# Mutating a nanobody against an ester cyclase

The surface this nanobody covered on the ester cyclase comprised a helix and the loops and strands beside it. It mixed hydrophobic side chains with polar and charged ones.

Target: MSSQAISERYRGYIDCLNRQDWKVLGDFVAEDVQYNGQRIGLSGYRQMLENDFRAIPDLHFNIDLLIAEPPHVAARLYFDCTPAGELFGLPVNGQRVRFSENVFYAFDDGRIVTVWSVIDKAAIEAQLPG

Starting nanobody: QLQLVESGGGLVQPGGSLRLSCEASGFTFSLYGMGWYRQAPGKQRELVAFINFLGDPAYADSVKGRFTISRDNAKNTVYLQMNSLRPEDTAIYYCATSDTIERFFPVGPDYWGKGTPVTVSS

This is the structural model for those sequences.
Amino acid sequence: MSSQAISERYRGYIDCLNRQDWKVLGDFVAEDVQYNGQRIGLSGYRQMLENDFRAIPDLHFNIDLLIAEPPHVAARLYFDCTPAGELFGLPVNGQRVRFSENVFYAFDDGRIVTVWSVIDKAAIEAQLPG
Amino acid sequence: QLQLVESGGGLVQPGGSLRLSCEASGFTFSLYGMGWYRQAPGKQRELVAFINFLGDPAYADSVKGRFTISRDNAKNTVYLQMNSLRPEDTAIYYCATSDTIERFFPVGPDYWGKGTPVTVSS
Repeated sequence: MSSQAISERYRGYIDCLNRQDWKVLGDFVAEDVQYNGQRIGLSGYRQMLENDFRAIPDLHFNIDLLIAEPPHVAARLYFDCTPAGELFGLPVNGQRVRFSENVFYAFDDGRIVTVWSVIDKAAIEAQLPG
Repeated sequence: QLQLVESGGGLVQPGGSLRLSCEASGFTFSLYGMGWYRQAPGKQRELVAFINFLGDPAYADSVKGRFTISRDNAKNTVYLQMNSLRPEDTAIYYCATSDTIERFFPVGPDYWGKGTPVTVSS
């Protein structure tokens, strides 16, 4: 798979997330996917994403930077959103916040098999009063 | 069936310490986040500390620097180390989980322990 092909594949995956098209998530994510060292599987991965949108109803995944070197993708994702309540235990309570996620992916046969993610929780905390 | 059993509560003087434990059973403990909540008399139940399935902690502002949440997946146990206790920490402390995988913050917990009382008074 070329760097262009894997980049197009990844952008399709992000579009799938932003459409919340969970029926087709399995086209992009492997059945036994690992997230940050935990084998949560496709059903666990979908549940995690569904919970993301429940927590942040206006969530949108924006790609700020995309680096593709097969079989890997590295992305910087950017969020500008309004969490409904708490976020990481922080009392956001409807305040608009901006933060990033830096994430690495490994692909196999056109599907994500491993994800390593870091979310900038400190940026969220710094935006909250007191 | 899912069970959460808290222990370690008691009576302690201001400035003292307690360590709460919560033993969990009936689910794959290592895959889910765990929380400690408390309810003081006449108050709403509030989140004290949360630890996600990856071991990342979060704390309410009122306890930061004094309380530490941790987990031992081999023992299916989550802990709350409470130091520099104050009278306003007096409450029933509950262990809780939603048995769902989440990374941003806890979905409101569906499963609660029975609670362990903590009293901080001179």

All structures and outcomes here were computed, and none was measured. Numbering is sequential along each chain, without an antibody scheme. Target residues are labelled as such, and the rest are the nanobody's.

Initially, CDR2 placed Phe53 and Leu54 against target Tyr35 and paired Asp56 with target Lys121. CDR3 lay along the helix, making contact through Ile101, Arg103, Phe104 and Phe105. Each mutant was made from, and compared with, the best design so far, called the template.

## Phe53→Tyr and Thr100→Glu

Predicted affinity fell sharply with Phe53→Tyr and Thr100→Glu. Phe53 had rested against target Tyr35 and Gln38, while Thr100 had grazed target Gln47 and Asn51. The mutant could not be placed reliably. Burying a new hydroxyl or charge may have been costly, but neither was tested alone. The start remained the template.

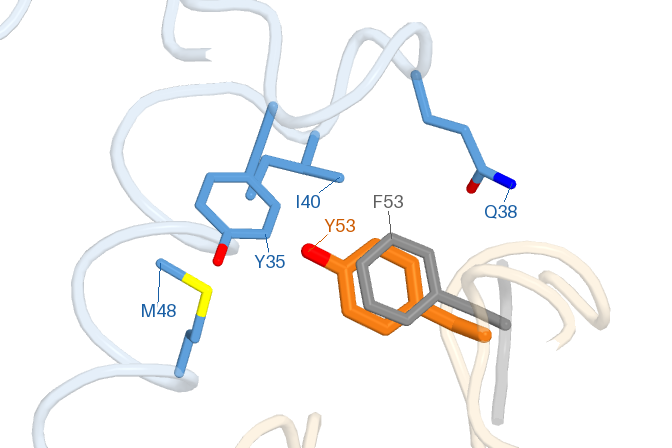
Phe53→Tyr, with the old side chain gray, the new one orange, and target Tyr35, Gln38, Ile40 and Met48 blue. The close-ups each come from a single predicted structure, whose polar contacts are dashed; a bond that most other predictions lack is treated as absent in the text.

## Asp56→Trp and Pro106→Ile

Asp56→Trp with Pro106→Ile improved the modelled interface and became the template. Position 56 traded its salt bridge to target Lys121 for packing against target Phe88, Ile119 and Lys121, whose nonpolar surfaces plausibly suited an indole. Neither residue at 106 made a lasting contact, though removing proline could have relaxed the loop.

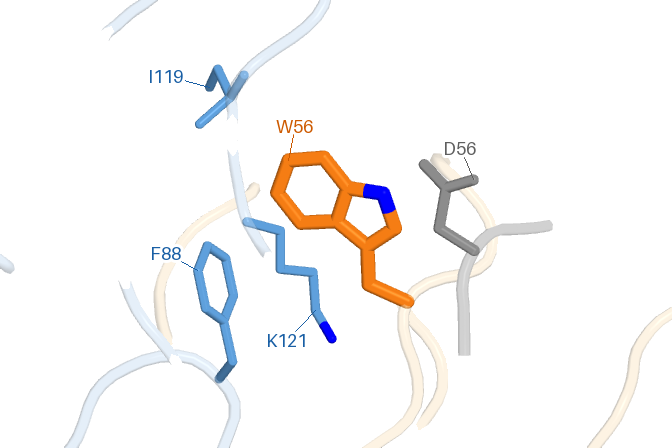
Asp56→Trp beside target Phe88, Ile119 and Lys121.

## Leu31→Lys, Ile101→Trp and Phe104→Tyr

The Leu31→Lys, Ile101→Trp and Phe104→Tyr mutant ranked far lower, with no dependable pose. Leu31 in CDR1 had touched target Ile40, Ile101 had covered target Ile40, Gly44 and Met48, and Phe104 had nestled among target Ile56, Leu87, Phe88 and Ile119. Extra charge, bulk or polarity probably disturbed these hydrophobic contacts.

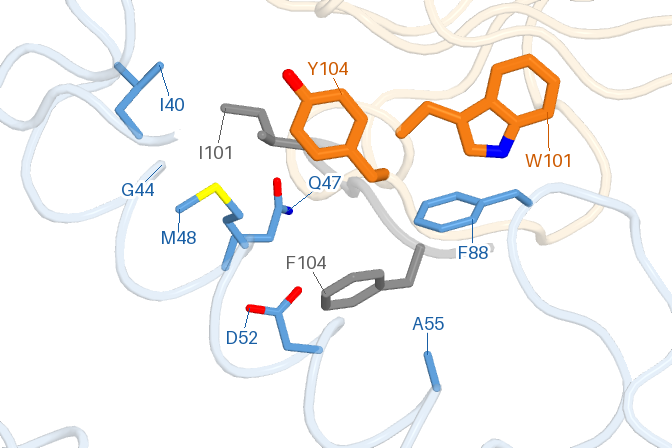
Phe104→Tyr and Ile101→Trp laid onto the template's pose, near target Ile40, Met48, Asp52 and Phe88.

## Trp56→Asp, Ala58→Ile and Phe105→Arg

Predicted affinity increased with Trp56→Asp, Ala58→Ile and Phe105→Arg, and all three were carried forward. Asp56 recovered its salt bridge to target Lys121. Ile58 packed against target Phe88 and Gly89, which alanine had scarcely reached, perhaps making up for the departed tryptophan. Arg105 stayed against target Arg54 and Ala55 but lost target Asn51. Elsewhere, the Ile106 backbone gained a hydrogen bond to target Glu86.

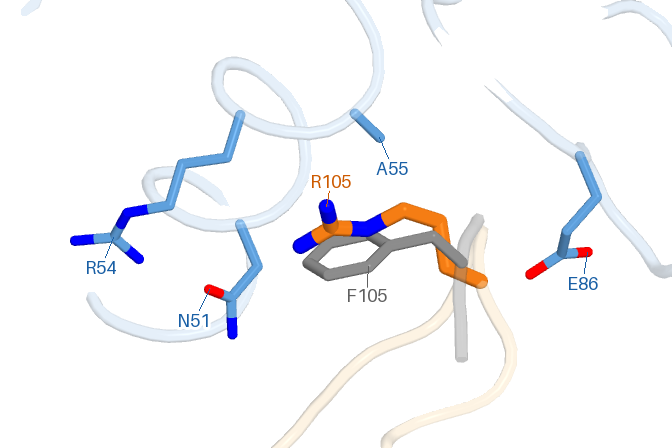
Phe105→Arg with target Asn51, Arg54, Ala55 and Glu86.

## Thr100→Arg, Ile101→Leu and Ile106→Pro

The modelled interface deteriorated under Thr100→Arg, Ile101→Leu and Ile106→Pro. Arg100 added hydrogen bonds to target Gln47 and Asn51, but position 101 lost its backbone bond to target Gln47. Proline, which has no backbone NH, lost the bond to target Glu86. Leu31 and Phe53 also left target Ile40, so the losses apparently outweighed the new bonds.

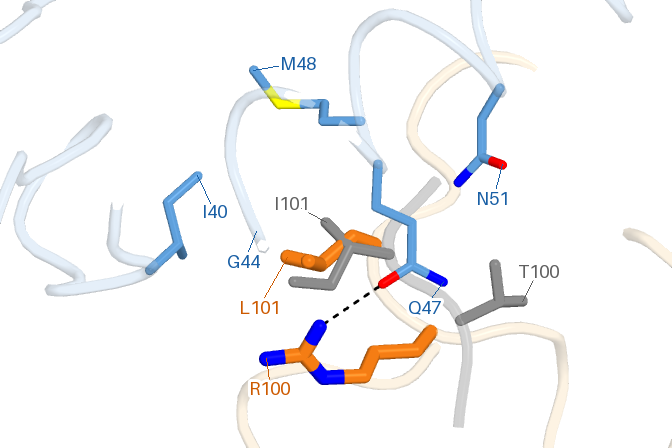
Ile101→Leu and Thr100→Arg near target Ile40, Gln47, Met48 and Asn51.

## Leu31→Phe, Phe53→Leu and Ile101→Val

Together, Leu31→Phe, Phe53→Leu and Ile101→Val greatly decreased predicted affinity. Phe31 reached target Arg39 as well as Ile40. However, Leu53 kept none of the ring's packing against target Tyr35, Gln38 and Ile40, and the shorter Val101 lost target Ile40. All three sites stayed hydrophobic, which suggested that shape and reach mattered too.

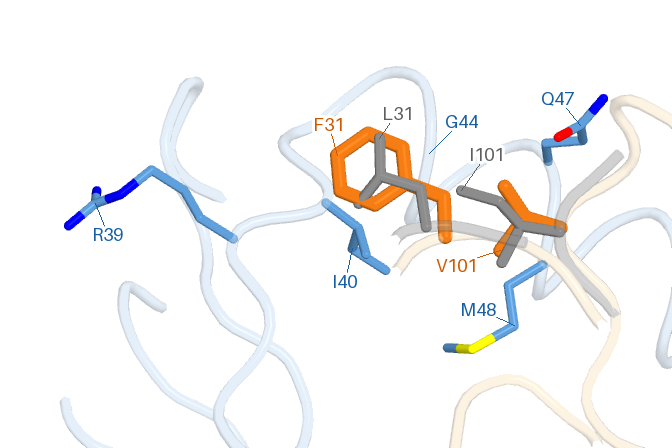
Ile101→Val and Leu31→Phe beside target Arg39, Ile40, Gln47 and Met48.

## Leu31→Ile, Asp56→Asn and Arg105→Thr

With Leu31→Ile, Asp56→Asn and Arg105→Thr, the design ranked lower. Ile31 still met target Ile40, but neutral Asn56 could not form the salt bridge to target Lys121. Thr105 lost the packing against target Arg54 and Ala55, and the neighbouring backbone bond to target Glu86 disappeared. Any of these losses could have contributed.

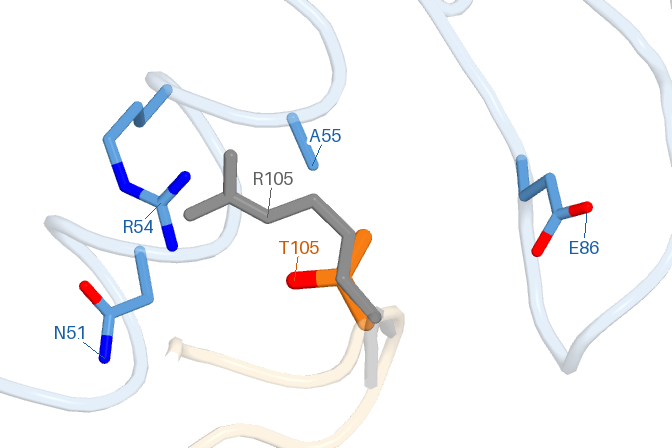
Arg105→Thr with target Asn51, Arg54, Ala55 and Glu86.

## Glu102→Leu, Arg103→Lys and Arg105→Trp

Glu102→Leu, Arg103→Lys and Arg105→Trp cut predicted affinity steeply and left the pose uncertain. Glu102 had leaned on target Asn51, and Arg105 on target Arg54 and Ala55. Arg103 had formed salt bridges with target Asp52 and Glu101 while hydrogen bonding to target Tyr35. Lysine retained the charge but may have been unable to span those partners as the broad guanidinium group did.

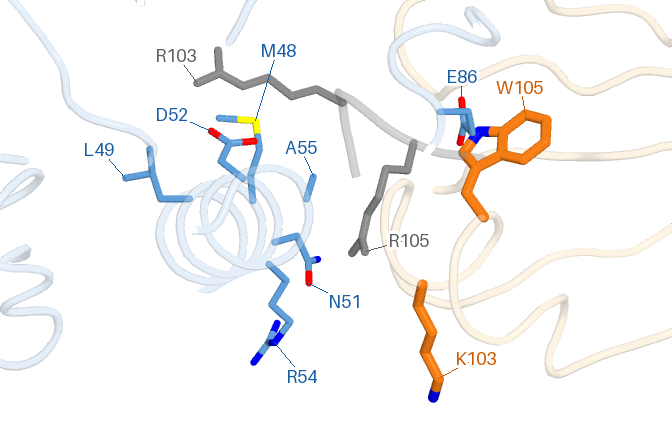
Arg103→Lys and Arg105→Trp laid onto the template's pose, near target Met48, Asp52, Arg54 and Glu86.

## Asp99→Leu and Val107→Pro

The Asp99→Leu and Val107→Pro mutant ranked higher and became the template. Position 99 only skimmed target Gln47 before and after, and position 107 had no persistent partner, so their contacts did not explain the gain. Arg103 regained packing against target Ile119, possibly because CDR3 was better shaped.

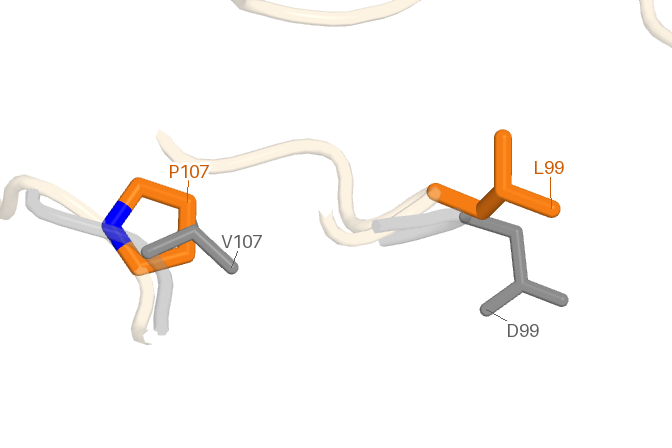
Asp99→Leu and Val107→Pro, with no target residue close enough to draw.

## Ile101→Tyr and Glu102→Ser

Predicted affinity decreased with Ile101→Tyr and Glu102→Ser. Tyr101 preserved isoleucine's packing partners and backbone bonds, but the small Ser102 hardly reached target Asn51. Leu31 also lost target Ile40, perhaps displaced by the larger ring.

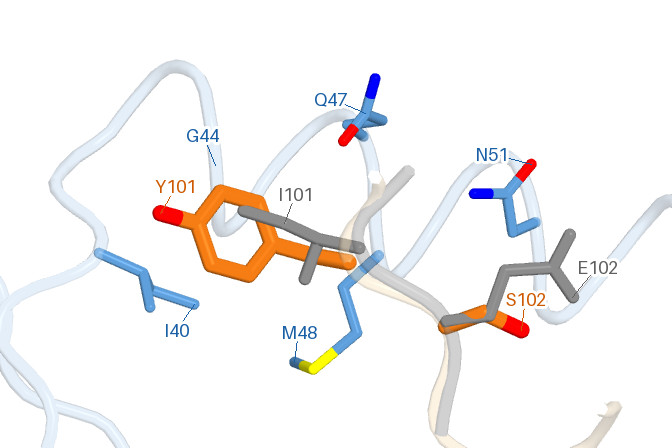
Ile101→Tyr and Glu102→Ser beside target Ile40, Gly44, Met48 and Asn51.

## Leu99→Gly and Phe104→Arg

Leu99→Gly with Phe104→Arg ranked far below the template and gave no trustworthy pose. Phe104 had filled the largely hydrophobic site around target Ile56, Leu87 and Phe88, probably a poor home for a charge. Position 99 had little contact to lose, although glycine might have loosened the loop.

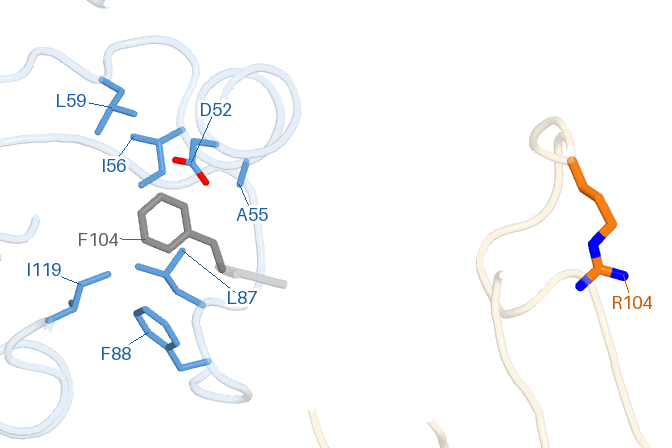
Phe104→Arg laid onto the template's pose, among target Ile56, Leu87, Phe88 and Ile119.

## Ile101→His and Arg105→Leu

The modelled interface deteriorated badly with Ile101→His and Arg105→Leu. His101 kept the old contacts and added a hydrogen bond to target Gln47, while Leu105 retained only target Ala55. Glu102 gained a salt bridge to target Arg54, but Leu31 lost target Ile40 and Ile106 lost its bond to target Glu86. A polar imidazole on a hydrophobic patch may have added to the cost.

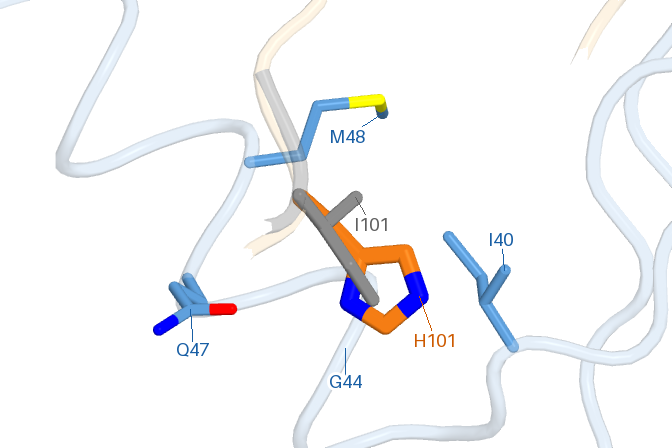
Ile101→His with target Ile40, Gly44, Gln47 and Met48.

## Leu31→Pro and Glu102→Ser

Leu31→Pro and Glu102→Ser lowered predicted affinity. Pro31 no longer held against target Ile40, and Ser102 again fell almost out of contact with target Asn51. New packing between Arg105 and target Glu86 evidently did not compensate.

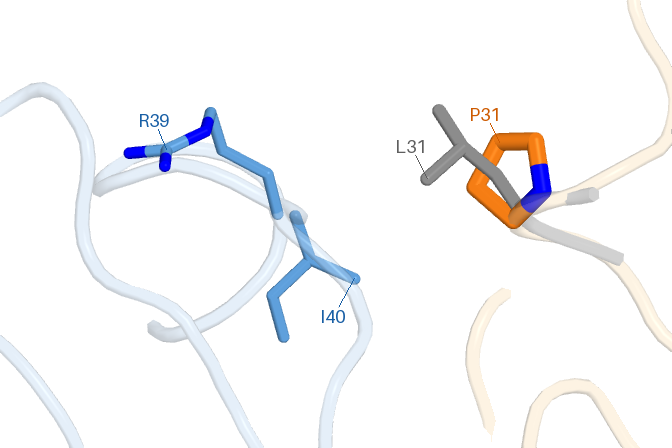
Leu31→Pro beside target Arg39 and Ile40.

## Leu31→Ile, Arg103→Asn and Arg105→Pro

A large drop in rank followed Leu31→Ile, Arg103→Asn and Arg105→Pro, and no clear pose emerged. Short, neutral asparagine could not reproduce the salt bridges to target Asp52 and Glu101, and proline may have distorted the loop. Ile31 had preserved its contact earlier, making it a weaker suspect.

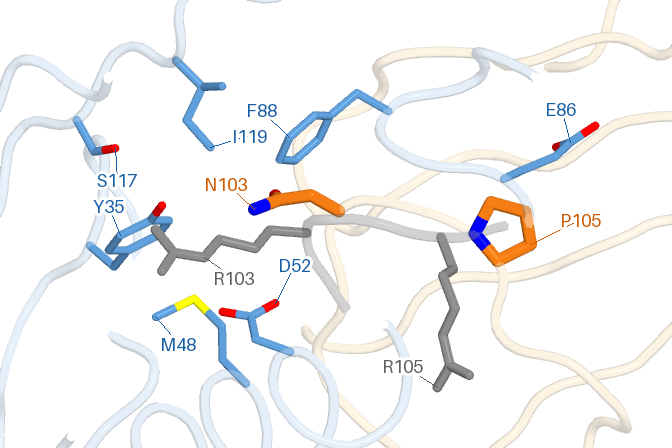
Arg103→Asn and Arg105→Pro near target Tyr35, Asp52, Glu86 and Ile119.

## Ser30→Asn, Arg103→Trp and Phe104→Lys

Predicted affinity plunged with Ser30→Asn, Arg103→Trp and Phe104→Lys, and the placement was unreliable. Ser30 had merely brushed target Gln38. The likelier trouble was a double mismatch: an aromatic replaced the cation facing the target's acids, and a cation replaced the ring in its hydrophobic site.

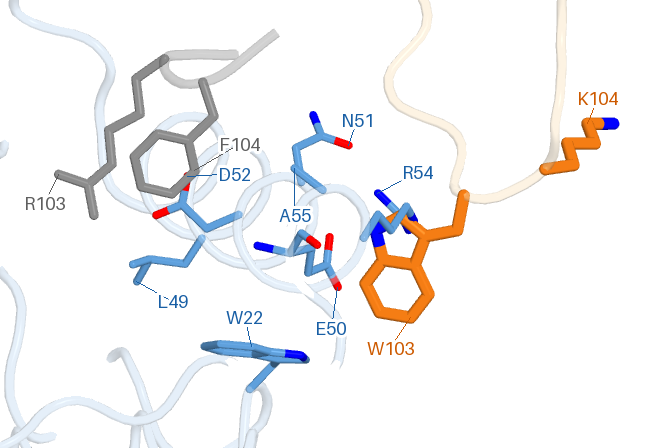
Arg103→Trp and Phe104→Lys laid onto the template's pose, near target Leu49, Asn51, Asp52 and Ala55.

## Leu31→Trp and Phe104→Asn

The Leu31→Trp and Phe104→Asn mutant ranked much lower and lacked a convincing pose. Small, polar asparagine presumably left the site around target Leu87 and Phe88 underfilled, while tryptophan may have crowded target Ile40.

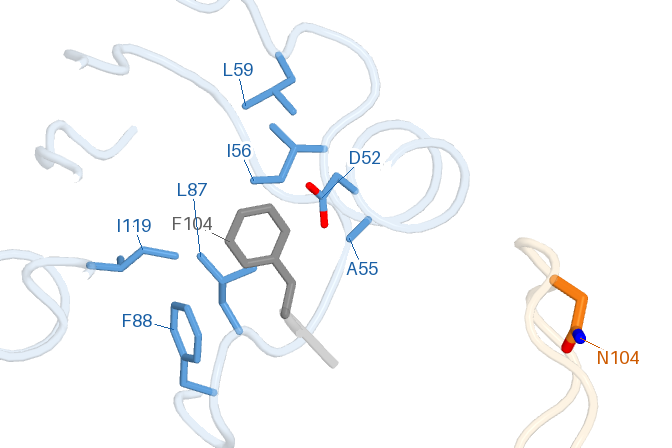
Phe104→Asn laid onto the template's pose, among target Ile56, Leu87, Phe88 and Ile119.

## Ile58→Glu and Arg103→Gly

Ile58→Glu and Arg103→Gly strongly decreased predicted affinity, leaving no settled pose. Glycine removed the whole side chain that had linked target Tyr35, Asp52 and Glu101. Glu58 put a charge where isoleucine had covered target Phe88 and Gly89, probably another penalty.

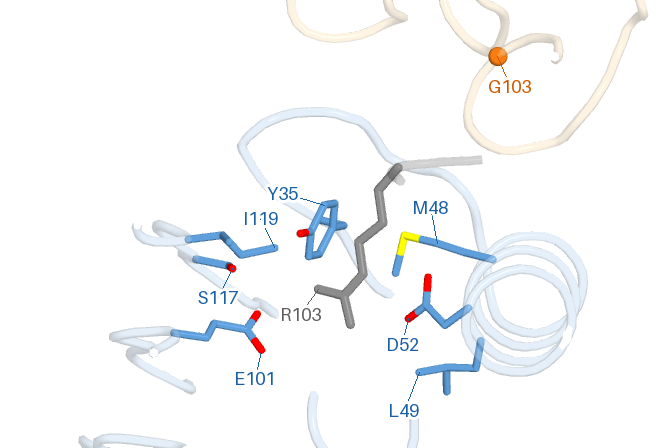
Arg103→Gly laid onto the template's pose, near target Tyr35, Met48, Asp52 and Glu101.

## Phe53→Glu, Ile101→Val and Arg105→Ile

With Phe53→Glu, Ile101→Val and Arg105→Ile, the modelled interface deteriorated severely and the nanobody shifted. Glu53 gave up target Tyr35, Gln38 and Ile40. Val101 moved onto those residues, abandoning its backbone bonds to the helix, and Ile105 made only glancing contacts. New CDR1 contacts with target Gln38 did not appear to offset this.

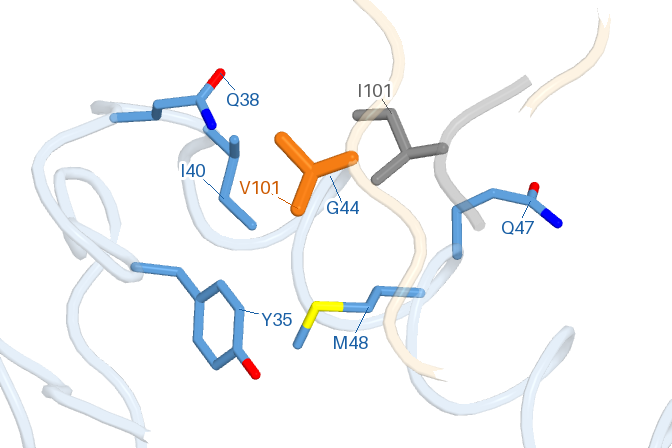
Ile101→Val with target Tyr35, Gln38, Ile40 and Met48.

## The best design and what the target wants

The best design was the template produced by Asp99→Leu and Val107→Pro, which also carried Ala58→Ile, Phe105→Arg and Pro106→Ile. It ranked far above the start, and its interface was predicted with confidence.

Final nanobody: QLQLVESGGGLVQPGGSLRLSCEASGFTFSLYGMGWYRQAPGKQRELVAFINFLGDPIYADSVKGRFTISRDNAKNTVYLQMNSLRPEDTAIYYCATSLTIERFRIPGPDYWGKGTPVTVSS

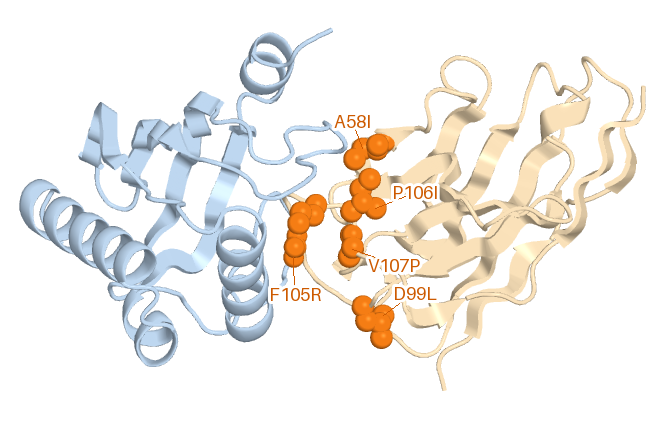
The final complex, with the target pale blue, the nanobody pale orange, and side chains that differ from the start as orange spheres.

The predictions favored a CDR3 core with matching chemistry. Ile101 covered target Ile40, Gly44 and Met48 while its backbone bonded to the helix. Arg103 linked target Tyr35, Asp52 and Glu101, and Phe104 supplied a nonpolar ring to the site around target Phe88.

Around that core, they favored hydrophobic Leu31 and aromatic Phe53 against target Ile40, acidic Asp56 opposite target Lys121, and Ile58 over target Phe88. Trp56 also appeared in an improved mutant, so that site may accept packing instead. The long side chains of Glu102 and Arg105 lay along the helix, the Ile106 backbone bonded to target Glu86, and Leu99 or Pro107 may have helped indirectly.

Because mutations always came in groups, these individual preferences are inferences. Still, every mutant that replaced Phe53, Arg103 or Phe104 ranked far lower, and every one that replaced Ile101 ranked lower or far lower. The predictions therefore argued against even conservative swaps at those positions, and against trading established packing for extra hydrogen bonds.